The target was 60S ribosomal protein L27: MIFKPNMIVLITNGRLAGKKAAVVKELENNMLLLAGISRTPEESPDYLPAWQKRRNMKFVTFIKKINMKHVLATRYKADVGLDALSAEKSPEDINSRAALNQEANKILKSAFEAKKAKWLFTKLQF

The starting binder was this nanobody, numbered sequentially along its chain: DVQLQASGGGSVQAGGSLRLSCVASQNIDDEVLMGWYRQVPGSQRERVALIWMDITRYAGSVEGRFTISRDNAKNSIYLQMNNLKPEDSAVYYCRAIFSGSYWGQGTQVTVSS

Modelled complex:
Amino acid sequence: MIFKPNMIVLITNGRLAGKKAAVVKELENNMLLLAGISRTPEESPDYLPAWQKRRNMKFVTFIKKINMKHVLATRYKADVGLDALSAEKSPEDINSRAALNQEANKILKSAFEAKKAKWLFTKLQF
Amino acid sequence: DVQLQASGGGSVQAGGSLRLSCVASQNIDDEVLMGWYRQVPGSQRERVALIWMDITRYAGSVEGRFTISRDNAKNSIYLQMNNLKPEDSAVYYCRAIFSGSYWGQGTQVTVSS
């Protein structure tokens, strides 16, 4: 399978299994750099603690380098402007990944608020 | 919580076939990511097959011999295992993936020489 930028993938392995992400770019050695969604804002039942209500309203993203054998390609595309990321090289440490994630978070949050690429921002349902 | 019930394991001679079933406690549809995994004692669980929509993926060691399928009317996925080999002996687990992951209980497959 050839993975192109803006293709939406499903992660199948590890802690992030079940999460949706967009391909930022293909890397060396069958690796992909992904920008994905951990949490979108959700209203909470009134009975939940205030800290949990605050957490549920956060927009959380992640950056992950992953082997392409650990994702499924979908027919969906994330035309949300991720090509603007400063990702010429793979982030190798926690600080570099966090900085890239902050950039990705801004881009993805803007797209979420503009109602672009809606499928990316919904969770897989059972 | 979603419950998964795996069945169909057993003993078979090499070259034989088995069909595993996994029934979900809730309705499933094509957008539920489902799969089969297996584990030999002392090893980590190995992915065998995945299904999502009309897309399937198989481990290289089973491709061409195993077929994963889904029957939404029966809330089930299946693993048809043909031309079984002793190295296919393992406990097989089904898995449903959404925000987190849910596992079924395992079913033992034993393939004798």

All structures and binding outcomes here were predicted by computer, not measured.

The first mutant put isoleucine in place of the binder's Asn27, asparagine in place of Val32 and valine in place of Phe98. Asn27 had grazed target Phe126, Val32 had rested against it, and Phe98 had covered target Leu124, Gln125 and Phe126. The changes seemed to hurt predicted binding. No reliable pose emerged, but a polar residue and a smaller one may have weakened the hydrophobic enclosure around target Phe126.

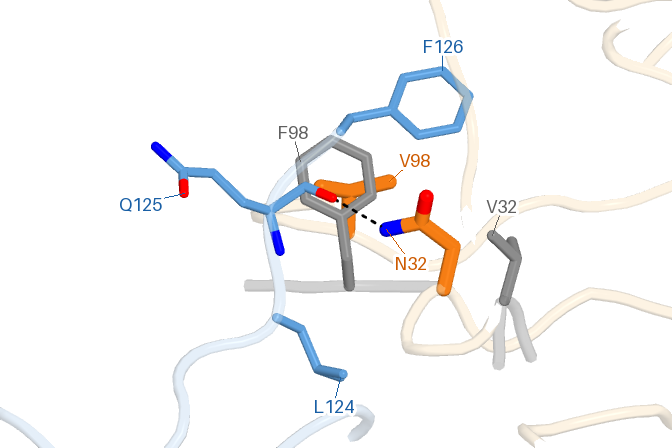
Valine in place of Phe98 and asparagine in place of Val32 near target Leu124, Gln125 and Phe126, with old side chains gray, new ones orange and target residues blue. These views use one predicted model apiece and draw its polar contacts as dashes; the text follows the consensus of the predictions, so the two can differ.

Next came threonine in place of Trp52, a CDR2 residue that had lain against target Leu10, Thr74, Tyr76 and Trp119. With this swap, modelled binding appeared diminished. The binder could not be placed confidently; threonine was probably too small to cover that broad, largely hydrophobic patch.

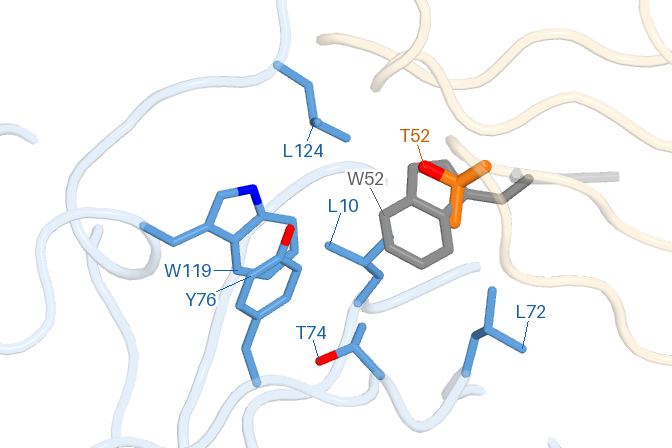
Threonine in place of Trp52, with target Leu10, Thr74, Tyr76 and Trp119.

Leucine in place of Glu31 was paired with aspartate in place of Met53. Glu31 had brushed target Tyr76, Trp119 and Leu124, and Met53 had just reached target Arg75. This mutant's predicted binding was weaker than that of the running best. Without a dependable pose, such light contacts did not explain the loss.

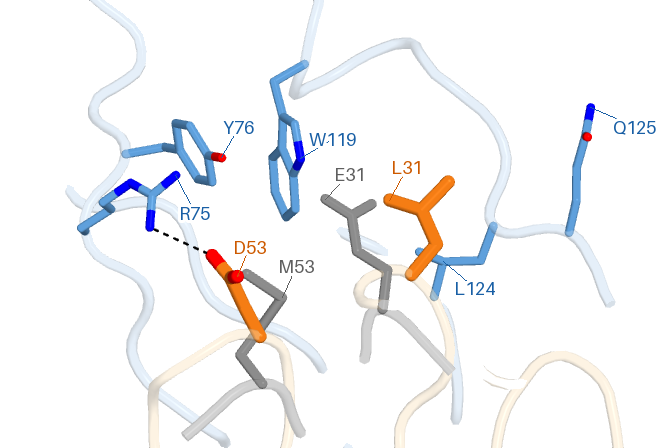
Leucine in place of Glu31 and aspartate in place of Met53, near target Arg75, Tyr76 and Trp119.

Glycine in place of Asn27 removed a side chain at the fringe of target Phe126. The computed verdict: essentially no effect, so the starting design stayed. Glycine kept the same marginal contact, suggesting that the asparagine side chain had contributed little.

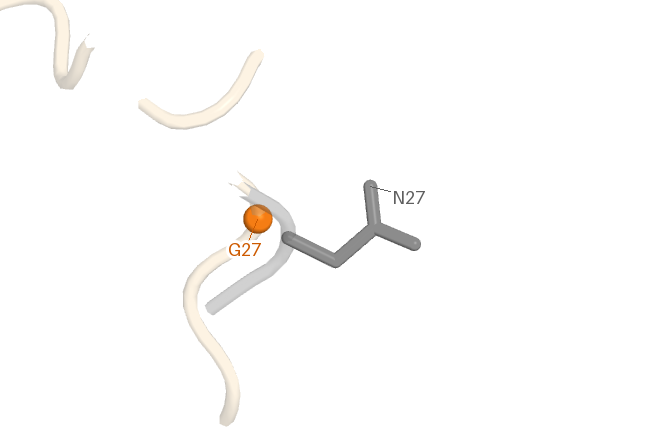
Glycine in place of the binder's Asn27.

Another mutant combined tyrosine in place of Val32, valine in place of Ile55 and leucine in place of Gly100. Val32 had pressed on target Phe126, while the other two had skimmed target Ala73 and Ala17, respectively. The combination seemed to harm predicted binding. Its pose was uncertain, though added bulk at position 32 or 100 could have crowded the interface.

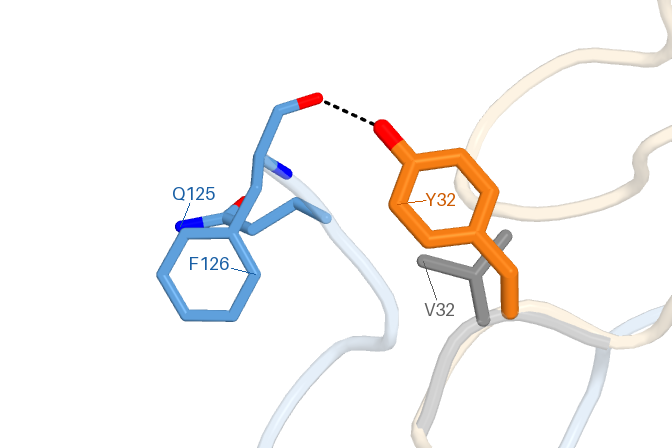
Tyrosine in place of Val32, beside target Gln125 and Phe126.

Threonine in place of Ile28 came with aspartate in place of Glu31 and isoleucine in place of Leu50. Ile28 had leaned on target Phe126 and Leu50 on target Thr12, while Glu31 had lightly met target Tyr76, Trp119 and Leu124. In their presence, computed binding appeared reduced. No trustworthy pose resulted, but lost hydrophobic surface beside target Phe126 was one plausible cause.

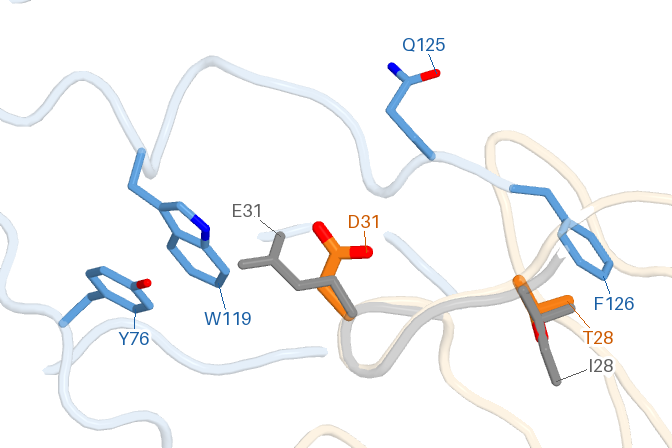
Aspartate in place of Glu31 and threonine in place of Ile28, laid onto the earlier pose near target Tyr76, Trp119 and Phe126.

Leucine in place of Arg95 altered a CDR3 residue with only glancing contacts to target Thr12 and Ala17. Predicted binding fell below that of the running best. The complex was left unresolved; arginine's reach or polar tip may have mattered more than its contacts suggested.

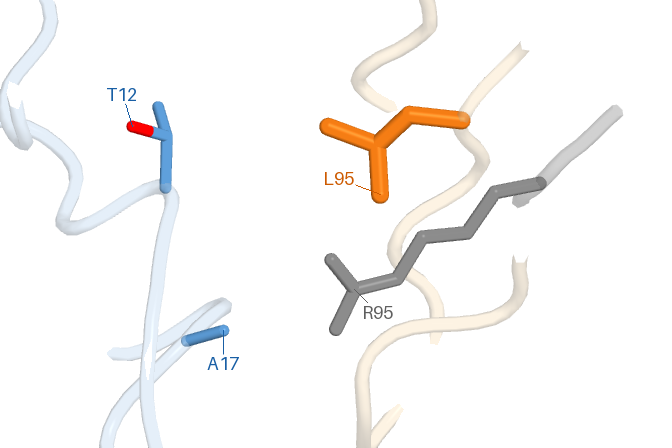
Leucine in place of Arg95, near target Thr12 and Ala17.

Also in CDR3, asparagine in place of Ile97 accompanied isoleucine in place of Ser99. Ile97 had skirted target Thr12, Ala17, Gly18 and Leu124, and Ser99 had grazed target Lys123 and Leu124. The prediction for this pair: unfavorable. With no reliable structure, neither swap could be singled out.

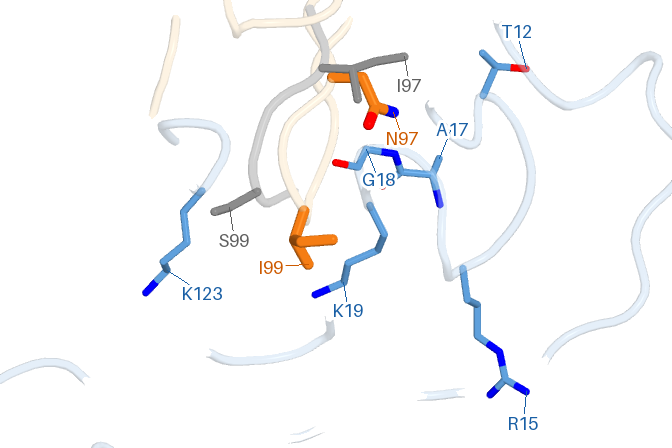
Asparagine in place of Ile97 and isoleucine in place of Ser99, with target Thr12, Ala17, Lys19 and Lys123.

Leucine in place of Val32, methionine in place of Phe98 and tyrosine in place of Ser99 followed. Val32 had met target Phe126, Phe98 had spanned target Leu124 to Phe126, and Ser99 had bordered target Lys123 and Leu124. These changes seemed to hurt modelled binding. No firm pose emerged, but the fit around target Phe126 may have depended on shape as well as hydrophobicity.

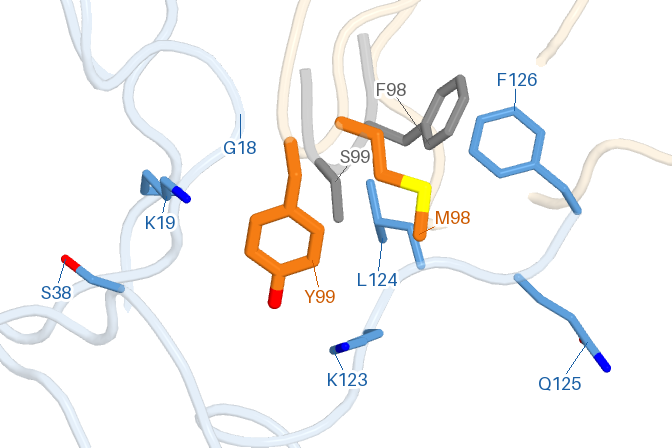
Methionine in place of Phe98 and tyrosine in place of Ser99, near target Lys19, Lys123, Leu124 and Phe126.

Glutamine in place of Asn27 and leucine in place of Ile55 changed residues that had only brushed target Phe126 and Ala73, respectively. With both present, predicted binding appeared diminished. The pose was uncertain, and the old contacts offered no explanation for why such conservative swaps cost anything.

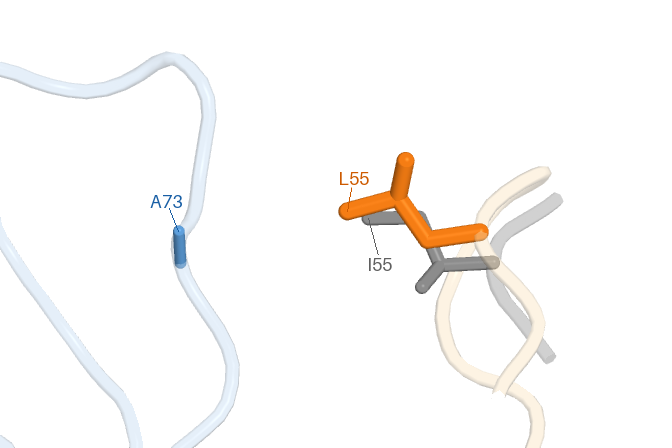
Leucine in place of Ile55, beside target Ala73.

Phenylalanine in place of Trp52 revisited the ring that had covered target Leu10, Thr74, Tyr76 and Trp119. This mutant's predicted binding was stronger than that of the running best, and the swap was carried forward. Phe52 kept target Leu10, Thr74 and Trp119, and traded Tyr76 for Leu72. Binder Glu31 gained hydrogen bonds to target Tyr76 and Trp119, and binder Met53 settled against target Arg75. The smaller ring probably preserved packing that threonine could not, while letting its neighbors approach more closely.

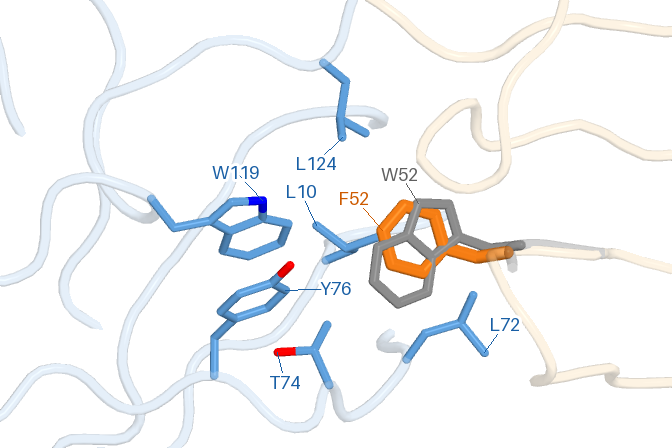
Phenylalanine in place of Trp52, among target Leu10, Leu72, Thr74, Tyr76 and Trp119.

Onto that design went glutamine in place of Arg57 and tyrosine in place of Phe98. In the running best, Arg57 had rested on target Leu72, and Phe98 on target Leu124 and Phe126. The computed effect: favorable, and both swaps were kept. Gln57 retained the Leu72 contact and hydrogen-bonded to the backbone of target Val71, while Tyr98 added target Gln125. Binder Leu50 reached target Leu72, although binder Leu4 left target Phe126 and binder Arg47 lost its hydrogen bond to target Thr12. The backbone bond, the wider aromatic coverage or both may have outweighed those losses.

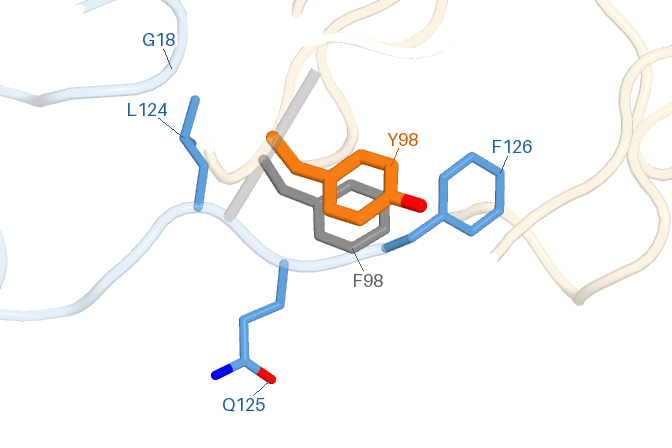
Tyrosine in place of Phe98, with target Leu124, Gln125 and Phe126.

The next mutant carried arginine in place of Ile55, glycine in place of Gln57 and aspartate in place of Ser99. Ile55 and Gln57 had both contacted target Leu72, Gln57 had bonded to the target's Val71 backbone, and Ser99 had skimmed target Ala17 and Leu124. With these swaps, predicted binding appeared enhanced, making this the running best.

Arg55 lay along target Thr74 and Arg75, and Asp99 formed salt bridges with target Lys19 and Lys123. Gly57 scarcely reached target Leu72, which binder Leu50 and Phe52 also released, but binder Arg47 picked up a bond to the target's Val71 backbone. Pairing an acid with two lysines was a plausible source of the gain, although no mutant isolated it.

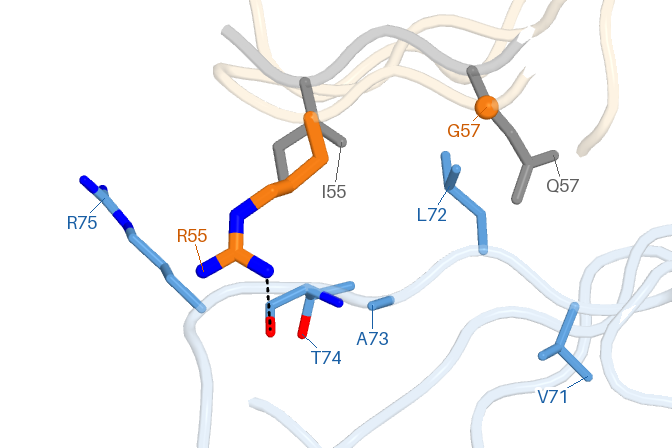
Arginine in place of Ile55 and glycine in place of Gln57, along target Val71 to Arg75.

Leucine in place of Ile51 and valine in place of Ser101 altered residues at the edges of target Leu72 and Ala17, respectively. The changes seemed to hurt predicted binding badly. No dependable pose remained, and the faint original contacts did not account for so large a drop.

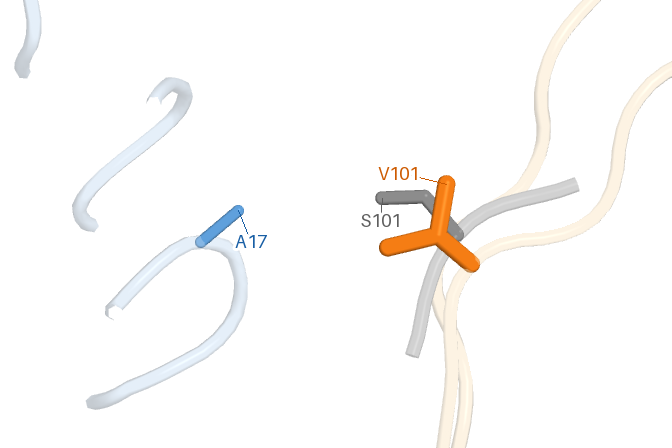
Valine in place of Ser101, near target Ala17.

Leucine in place of Ser101 was then tried alone, at that same light contact with target Ala17. In its presence, modelled binding appeared greatly diminished. The binder again could not be placed reliably. Both mutants were consistent with position 101 needing a small or polar residue, perhaps to maintain the shape of CDR3.

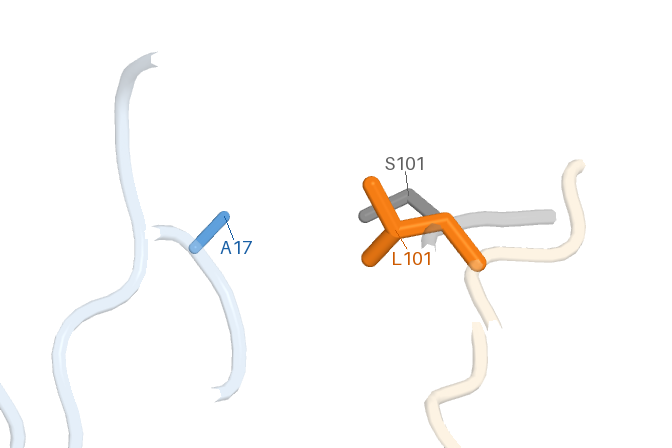
Leucine in place of Ser101, laid onto the earlier pose beside target Ala17.

Leucine in place of Arg55 was combined with glycine in place of Tyr98. Arg55 had contacted target Thr74 and Arg75, and Tyr98 had covered target Leu124 to Phe126. Predicted binding was far weaker than that of the running best. Leu55 kept only target Thr74, and Gly98 hardly reached target Leu124 and Phe126. Binder Ala24 and Gln26 lost target Phe126, though binder Tyr102 gained it, and binder Leu33 lost target Leu124. Removing the ring probably loosened this whole cluster, but the swap at position 55 may have contributed.

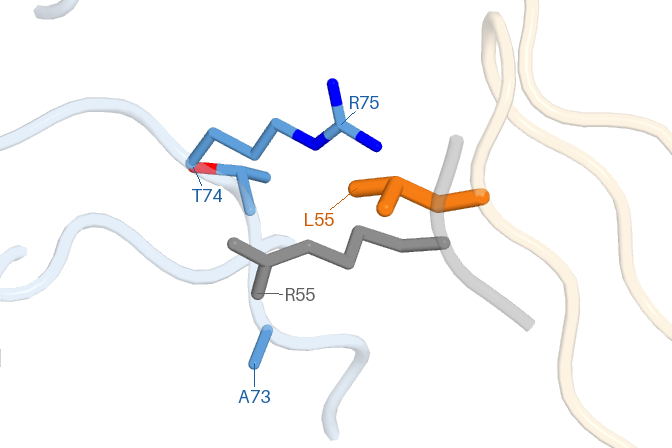
Leucine in place of Arg55, with target Ala73, Thr74 and Arg75.

Arginine in place of Met53 changed a side chain that by then rested against target Tyr76. The prediction: strongly unfavorable. No credible pose resulted. A charge may have suited this packing site poorly, which would also fit the earlier mutant containing aspartate here.

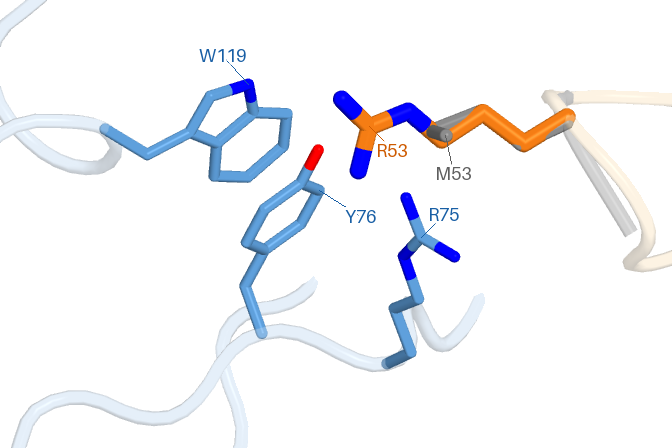
Arginine in place of Met53, laid onto the earlier pose near target Arg75, Tyr76 and Trp119.

The best design overall carried Phe52, Arg55, Gly57, Tyr98 and Asp99. Its predicted binding was far better than that of the starting nanobody, and its interface was modelled with moderate confidence.

Its sequence was: DVQLQASGGGSVQAGGSLRLSCVASQNIDDEVLMGWYRQVPGSQRERVALIFMDRTGYAGSVEGRFTISRDNAKNSIYLQMNNLKPEDSAVYYCRAIYDGSYWGQGTQVTVSS

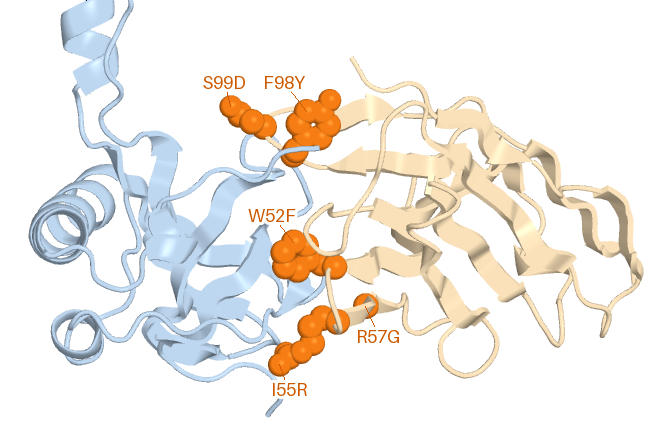
The final complex, with the target pale blue, the binder pale orange and side chains that differ from the start as orange spheres.

Overall, the predictions favored a binder that enclosed target Phe126 with an aromatic ring at position 98, supported by Val2, Ala24, Gln26, Ile28, Val32 and Ala96. They preferred phenylalanine to tryptophan or threonine at position 52, against target Leu10, Thr74 and Trp119. Around these hydrophobic contacts, the best design set Glu31 and Met53 against target Tyr76, and used Tyr37, Arg47 and Arg95 to hydrogen-bond to the target's backbone. Aspartate at 99, facing target Lys19 and Lys123, was favored as part of a set with arginine at 55 and glycine at 57.

Single swaps argued against arginine at binder position 53 and leucine at 95 or 101. Combined swaps argued, less directly, against losing the ring at 98 or replacing Val32. In these predictions, a residue that only grazed the target was not necessarily free to change.